The target is a tRNA-dihydrouridine synthase from Pseudomonadota, possibly one domain of it; enzymes of this family reduce particular uridines in tRNA to dihydrouridine. The binder is an antibody Fv, a heavy-chain and a light-chain variable domain, and each chain is numbered sequentially from its first residue. Every structure and every binding effect described here was computed, and nothing was measured.

Target sequence: MKIILAPMEGVADYMTRQMITATGGYDLCVTEFIRITDTVYPKSVFYRLCPELRHGSQTAGGTPVHAQLLGNHITLMAENACKAVQLGARGIDINFGCPKGISSTHTIYDNWQA

Starting design, heavy chain then light chain: VH: QVQLQESGPGLVKPSETLSLTCTVSGGSISTKDYLWGWIRQPPGKGLEWIGSIDNIELTDYNPSLKSRVTISVDTSKNQFSLKMNSMTAADTAVYYCARSPLEEIGGRYYLFVGPFQYWGQGTLVTVSS VL: QSALTQPPSVSGAPGQRVAISCTGSSAKSGSRLGIHWYQQLPRTAPKLLIYGNDNRLSGVPDRFSGSQSGTSASLVITGLQPEDEADYFCQSYEGIDDAYVFGTGTKVTVL

Structure prediction before any mutation:
Amino acid sequence: MKIILAPMEGVADYMTRQMITATGGYDLCVTEFIRITDTVYPKSVFYRLCPELRHGSQTAGGTPVHAQLLGNHITLMAENACKAVQLGARGIDINFGCPKGISSTHTIYDNWQA
Amino acid sequence: QVQLQESGPGLVKPSETLSLTCTVSGGSISTKDYLWGWIRQPPGKGLEWIGSIDNIELTDYNPSLKSRVTISVDTSKNQFSLKMNSMTAADTAVYYCARSPLEEIGGRYYLFVGPFQYWGQGTLVTVSS
Amino acid sequence: QSALTQPPSVSGAPGQRVAISCTGSSAKSGSRLGIHWYQQLPRTAPKLLIYGNDNRLSGVPDRFSGSQSGTSASLVITGLQPEDEADYFCQSYEGIDDAYVFGTGTKVTVL
């Protein structure tokens, strides 16, 4: 059974992920979502949401971190996922607009091709 | 209200390095969610974005210039700077510094891709032997 | 790197309507998150008029309006005034290269 640190609305930031995973017991963190509407976002958006991208896509304690994308535009979702991988992502979670998102998320790993 | 002022030499010799500084007053360069940019305009021509830097020193550069451009921040002086190597006559332009806000829309990092709202007055840099 | 194409010039008599187009590259450019518009008077810095396609800054006359459809944006000036004679630039963001791209510029002449 995998223990996942899910994003909490308004509080699931870098510092919170670092603090909570420092005690162990989590196999994965997932960031708050980036809503993908009609563009490929700037790298500053990805790095502010997920600073771990610059540190091997994991917390200081070694817990993997996945960037989460929310949207329904398949081509734009793929293009933003590709950019996240270019920026250092090792896993990406895709959310198709479910209010909770947890039951419908999909994880993409480093073998994903742009 | 935030104000920006460019400073640096008005004349640069070919092949030398341009060094410009933008001094920020009425606000802090360390304030998050702002981008600090450099834009240039050759006489009688259009605007060209050179690059930008934010409060955590994350930089973006125009792909056509990035091999010879460096943008940096000095928070102790409330300044950001441009260095551009290997100057040529084609680099003669008015150089502007500017600030672009990042706004959240509907989410934590759901941003407008920002306009440059505050500009310096510009400084003419002539590249001539 | 894609450029935003604008007509080199447009003109109108006082009181008339002028429109300035700003056309991006292909639909694949990803540059549709907010087109911004600037006015530049002679020998001055550009001044932001409209951001995010259609949001007018405080103090900008309501005769200036913006719109966007597809890969094209438009700045419209109704009730053209002599002080509107200036250069106008659109600007977007290109997410593939993390680049800020200005349009080619349009000179508005008041006849």

The starting design was modelled across a loop of the target (E32 to P42), the helix that follows it (K43 to R48), and a second helix carrying E79 and K83. The surface mixes charge with grease: target K43, R48 and K83 are basic, while target Y47, V40 and P42 offer nonpolar contact. The heavy chain covered the first helix. Its D33 and D60 formed salt bridges with target R48 and K43, its L58 lay against target K43, S44 and Y47, and the backbone of its T59 hydrogen-bonded to target K43. In CDR-H3, heavy-chain R108, Y109 and V113 rested on target E32, L49 and P42. The light chain added L33 on target T39, Y93 on target P42, a backbone hydrogen bond from G95 to target K83, and D98, which formed a salt bridge with target K83 and hydrogen-bonded to the backbone of target K43. This design was the first reference.

## Trial 1: heavy-chain Y110D

Heavy-chain Y110, in CDR-H3, made only slight contact with target Y41. The substitution replaced a large aromatic ring with a small, negatively charged side chain.

So, the Y110D variant versus the reference: the two were predicted to bind about the same. The reference stayed as it was. The new aspartate formed a salt bridge with target R35, and neighboring heavy-chain Y109 settled against target F33, but light-chain D98 lost its hydrogen bond to the backbone of target K43. The likely reading is that the gains and the loss roughly cancelled.

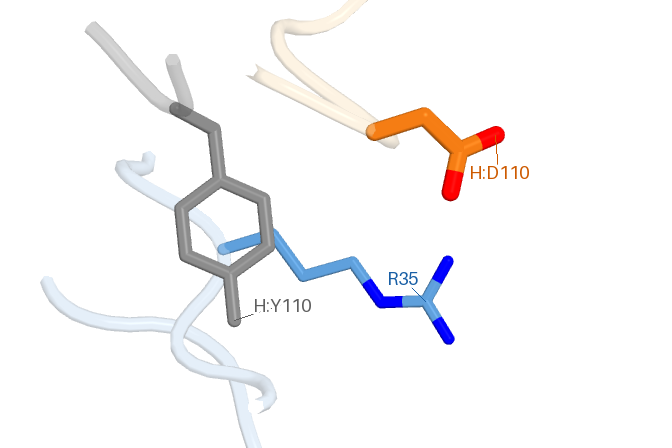
Close-up of heavy-chain Y110D, with the old side chain gray, the new one orange and target R35 blue, the old binder laid onto the new pose. In every panel, a dashed line is a polar contact in that particular model; a bond that most other predictions lack is treated as absent in the text.

## Trial 2: heavy-chain D60E

Heavy-chain D60, in CDR-H2, held a salt bridge with target K43. Glutamate keeps the negative charge but is one carbon longer.

For D60E, the predicted outcome was a loss of affinity, and the substitution was not carried forward. The model could not place the glutamate reliably, so no contact can be assigned to it. The charge was unchanged, which suggests that the extra length was what suited this spot poorly.

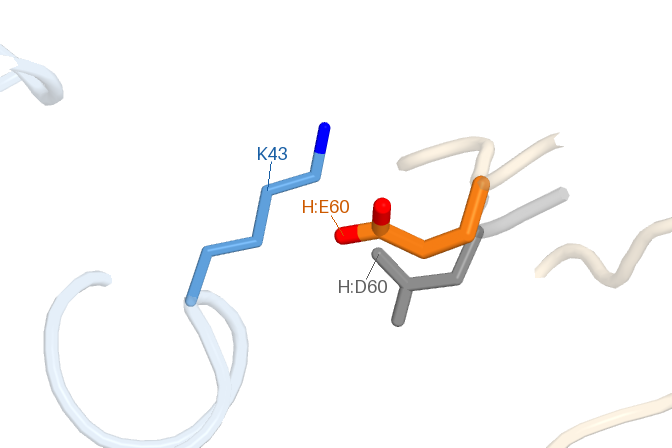
Close-up of heavy-chain D60E, with target K43 drawn.

## Trial 3: light-chain S31Q

Light-chain S31, in CDR-L1, just grazed target T39. Glutamine is also polar and uncharged, but longer.

The effect of S31Q on binding was predicted to be favorable, and the variant became the new reference. The glutamine itself did little in this model, brushing target L76. The clearer changes were on the heavy chain: the backbone of K32 hydrogen-bonded to target R48, and R108 formed a salt bridge with target E9 and lay against target F33. How a light-chain substitution would bring these about is not evident from the contacts.

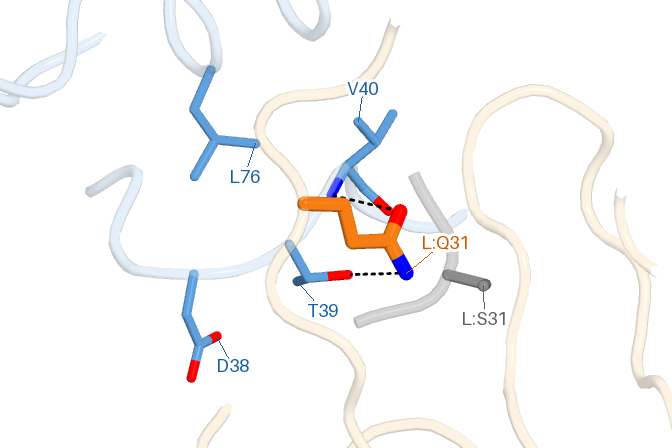
Close-up of light-chain S31Q, with target D38, T39, V40 and L76 drawn and the old binder laid onto the new pose.

## Trial 4: heavy-chain I56R

Heavy-chain I56, in CDR-H2, had a marginal contact with target R54. The substitution put a long, positively charged side chain in place of a nonpolar one.

Should the binder carry I56R, its affinity for the target would be expected to fall. The reference was kept. The arginine lay along target R48, placing two positive charges close together, and the salt bridge between heavy-chain R108 and target E9 disappeared. Repulsion between the like charges is the probable cause.

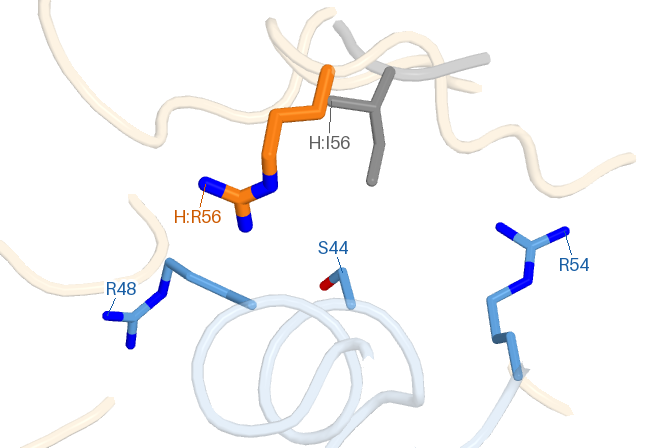
Close-up of heavy-chain I56R, with target S44, R48 and R54 drawn.

## Trial 5: heavy-chain N55Y

Heavy-chain N55, next door in CDR-H2, had no lasting contact with the target. Tyrosine brought a bulky aromatic ring to the same place.

So, N55Y set against the reference: predicted binding was about equal, and the reference did not change. The tyrosine only skimmed target R48. The salt bridge from heavy-chain R108 to target E9 was lost here too, without a predicted penalty, so that bond probably counts for little by itself. The ring seems to have found too little surface to matter.

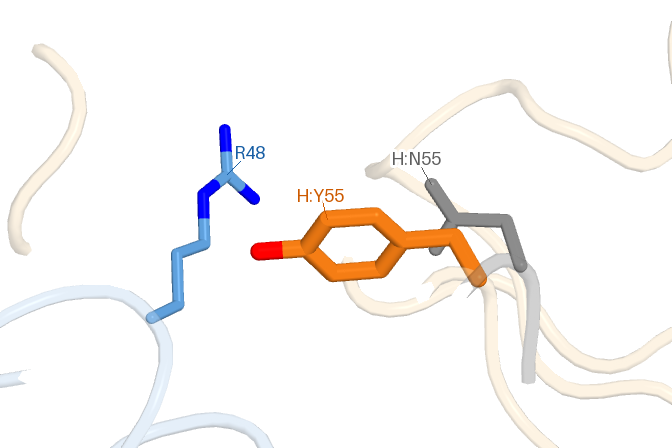
Close-up of heavy-chain N55Y, with target R48 drawn.

## Trial 6: heavy-chain L58K

Heavy-chain L58, in CDR-H2, lay against target K43, S44 and Y47. Lysine is of similar length but ends in a positive charge.

The predicted outcome for L58K was a large loss of affinity, and the substitution was dropped. The lysine had no dependable position in the model, so its contacts are unknown. A plausible reason is that a nonpolar contact was given up for a positive charge beside target K43, which is itself positive.

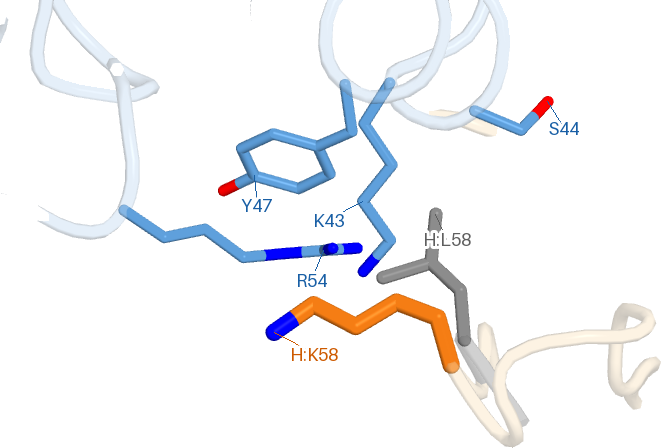
Close-up of heavy-chain L58K, with target K43, S44, Y47 and R54 drawn.

## Trial 7: heavy-chain V113I

Heavy-chain V113, in CDR-H3, rested on target T39 and P42. Isoleucine has the same branched, nonpolar character with one more carbon.

The effect of V113I on binding was predicted to be favorable, and the variant became the reference. The isoleucine kept its contact with target P42 and exchanged target T39 for the ring of target Y41. The slightly larger nonpolar side chain probably suits this greasy patch better.

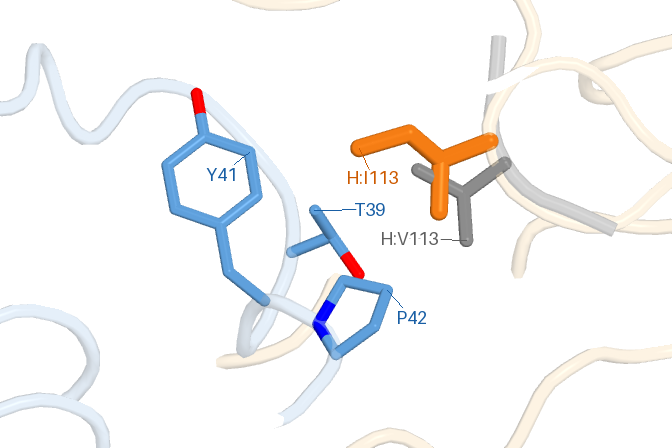
Close-up of heavy-chain V113I, with target T39, Y41 and P42 drawn.

## Trial 8: heavy-chain I113L

The same position was varied again. Heavy-chain I113 now touched target Y41 and P42; leucine has the same atoms as isoleucine, branched at a different point.

If the binder carried I113L, its affinity for the target would be predicted to fall, so isoleucine stayed in the reference. Leucine kept target P42 but lost target Y41. Light-chain Q31 gained a hydrogen bond to target T39 and contact with target V40, while the heavy chain lost K32's contact with target R48, D54's hydrogen bond to target S44, and R108's backbone pairing with target R35. Size and polarity were equal, so side-chain shape is the likely difference.

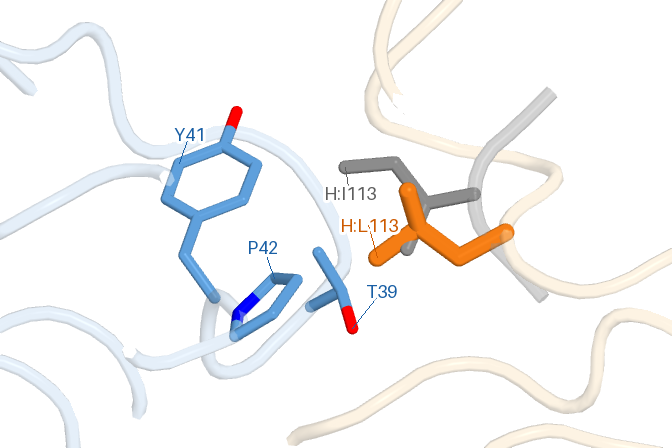
Close-up of heavy-chain I113L, with target T39, Y41 and P42 drawn.

## Trial 9: heavy-chain R108T

Heavy-chain R108, in CDR-H3, lay on target F33, and its backbone paired with that of target R35. Threonine is much shorter and uncharged.

So, the R108T variant versus the reference: it was predicted to bind more weakly, and arginine was retained. The threonine made only a faint contact with target R35, and both earlier interactions were gone. The shorter side chain probably could not cover target F33.

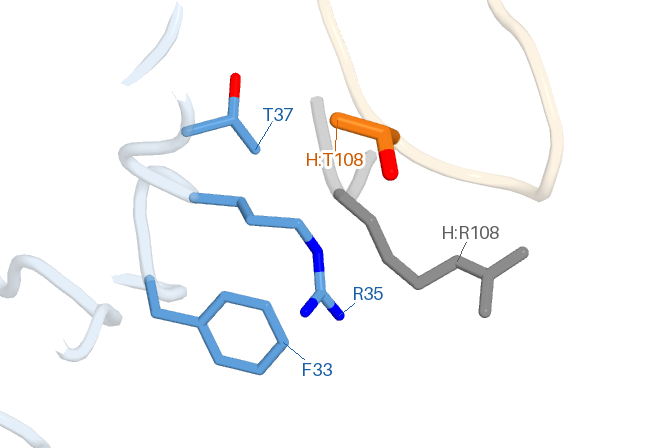
Close-up of heavy-chain R108T, with target F33, R35 and T37 drawn.

## Trial 10: heavy-chain R108Y

The reference still had R108, with the same contacts to target F33 and R35. Tyrosine is large, like arginine, but aromatic and uncharged.

For R108Y, the predicted outcome was again a loss of affinity, and the reference stood. The tyrosine kept target F33 and added contact and a hydrogen bond with target E9. Against that, the backbone pairing with target R35 was lost, as were heavy-chain K32's contact with target R48, heavy-chain D54's hydrogen bond to target S44, and the light-chain G30 backbone bond to target E79. The new local contacts apparently did not make up for these losses.

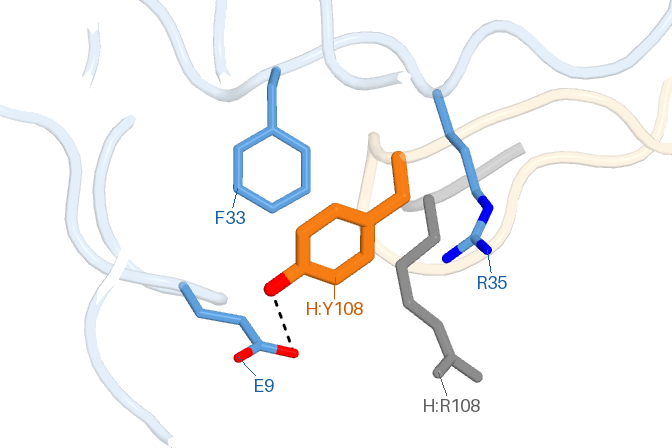
Close-up of heavy-chain R108Y, with target E9, F33 and R35 drawn.

## Trial 11: heavy-chain L58V

Heavy-chain L58 now touched target K43 and Y47. Valine is nonpolar too, but smaller.

The effect of L58V on binding was predicted to be favorable, and the variant became the reference. Valine touched the same two target residues. Light-chain Q31 gained a hydrogen bond to target T39 and contact with target V40, while heavy-chain K32 no longer lay against target R48. The local contacts do not explain the improvement; a better fit of the smaller side chain is possible.

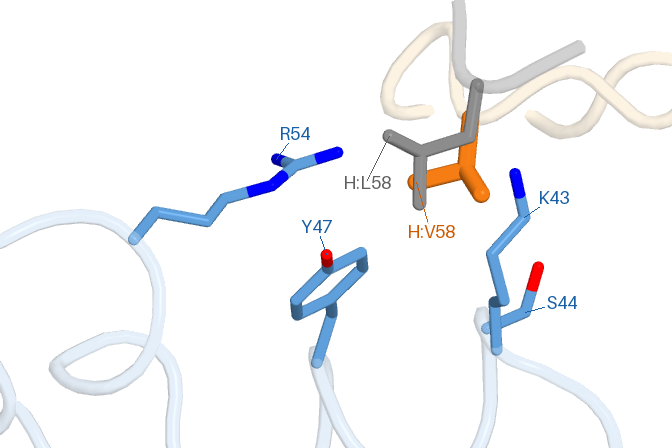
Close-up of heavy-chain L58V, with target K43, S44, Y47 and R54 drawn.

## Trial 12: light-chain G30L

Light-chain G30, in CDR-L1, hydrogen-bonded through its backbone to target E79. Leucine added a sizeable nonpolar side chain where there had been none.

Should the binder carry G30L, its affinity for the target would be expected to fall sharply. The reference was unchanged. The leucine had no stable contact, the hydrogen bond from light-chain S29 to target E79 was lost as well, and heavy-chain R108 and Y110 came away from target I34. The added bulk probably could not be accommodated here.

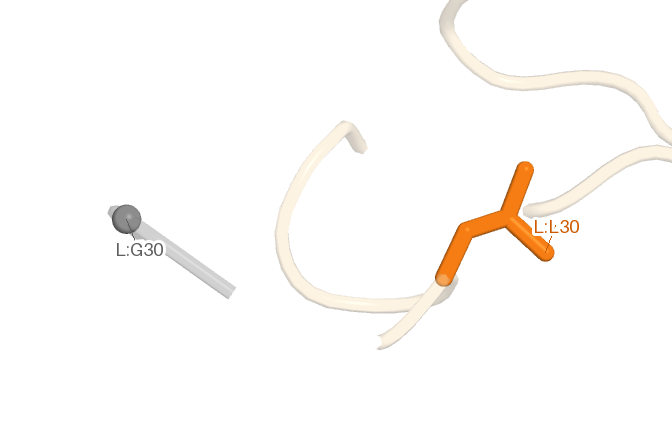
Close-up of light-chain G30L, the old binder laid onto the new pose, with no target residue close enough to be drawn.

## Trial 13: light-chain S29P

Light-chain S29, beside G30, hydrogen-bonded to target E79. Proline is rigid, and its side chain cannot hydrogen-bond.

So, S29P compared with the reference: it was predicted to bind far more weakly, and serine was kept. Proline made no steady contact, the neighboring G30 backbone bond to target E79 also disappeared, and heavy-chain R108 and Y110 again lost target I34. Loss of the serine's polar group, perhaps with a stiffer loop, is the likely cause.

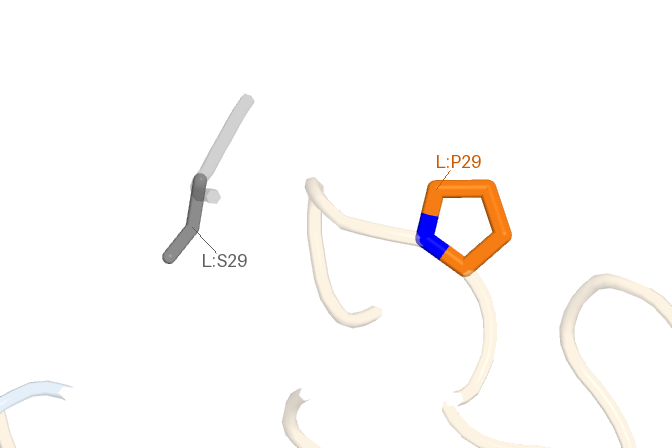
Close-up of light-chain S29P, the old binder laid onto the new pose, with no target residue close enough to be drawn.

## Trial 14: light-chain G95Q

Light-chain G95, in CDR-L3, hydrogen-bonded through its backbone to target K83. Glutamine added a long polar side chain.

The predicted outcome for G95Q was a large loss of affinity, and glycine stayed. The glutamine lay against target V40, but the bond to target K83 was gone. Heavy-chain D54, L102 and Y110 also lost their contacts with target S44, V45 and I34. The larger side chain probably disturbed a close approach that glycine allows.

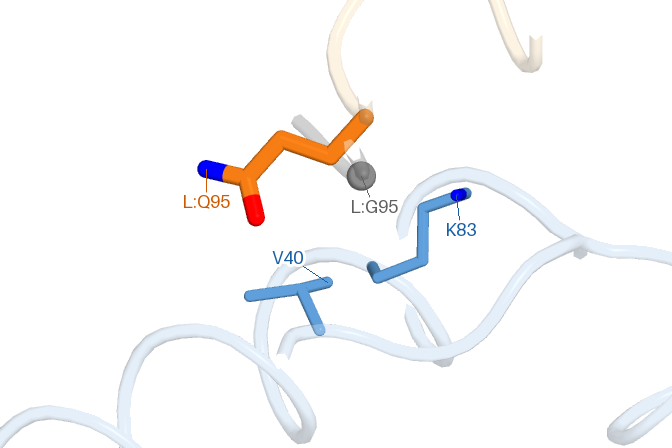
Close-up of light-chain G95Q, with target V40 and K83 drawn.

## The final design

The best design carried three substitutions relative to the start: light-chain S31Q, heavy-chain V113I and heavy-chain L58V. It was predicted to bind far better than the starting design, with moderate confidence in its modelled interface.

Final design, heavy chain then light chain: VH: QVQLQESGPGLVKPSETLSLTCTVSGGSISTKDYLWGWIRQPPGKGLEWIGSIDNIEVTDYNPSLKSRVTISVDTSKNQFSLKMNSMTAADTAVYYCARSPLEEIGGRYYLFIGPFQYWGQGTLVTVSS VL: QSALTQPPSVSGAPGQRVAISCTGSSAKSGQRLGIHWYQQLPRTAPKLLIYGNDNRLSGVPDRFSGSQSGTSASLVITGLQPEDEADYFCQSYEGIDDAYVFGTGTKVTVL

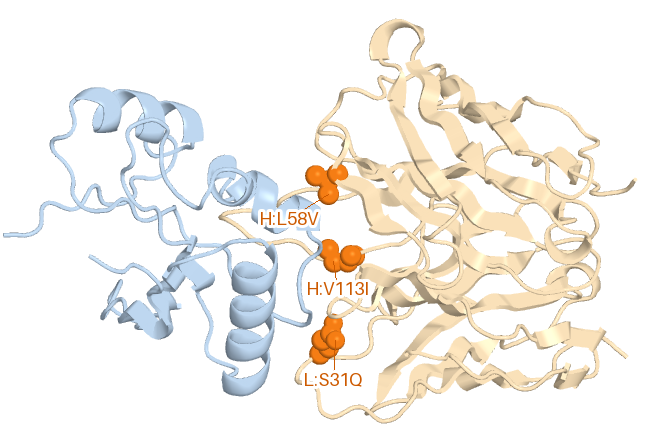
The whole final complex, with the target pale blue, the binder pale orange, and the side chains that differ from the start shown as orange spheres.

## What this target wants from a binder

On the target's first helix, the predictions favor a compact nonpolar residue at heavy-chain position 58, against target K43 and Y47: valine ranked above leucine, and lysine was much worse. Beside it, position 60 favors aspartate, which pairs with target K43; glutamate has the same charge but did less well. Added positive charge near target R48 is best avoided, as I56R suggests.

Along the loop, heavy-chain position 113 favors isoleucine over both valine and leucine, so shape matters there as well as greasiness. Position 108 favors arginine over threonine and tyrosine. In the final model it reaches target E32, F33 and I34, and its backbone pairs with target R35.

On the light chain, the predictions favor leaving S29 and G30 alone, since both hydrogen-bond to target E79 and the one replacement tried at each was strongly unfavorable. The same holds for G95 and its backbone bond to target K83. At position 31, glutamine was preferred to serine; in the final model it bonds to target T39 and to the backbone of target V40, though those contacts were absent when it was first introduced.

Some positions were more tolerant. N55Y and Y110D changed little, a reminder that a new contact, even a salt bridge, need not bring a predicted gain. Other modelled contacts, such as those of heavy-chain L102 and light-chain D98, were never tested by substitution, so their importance remains open.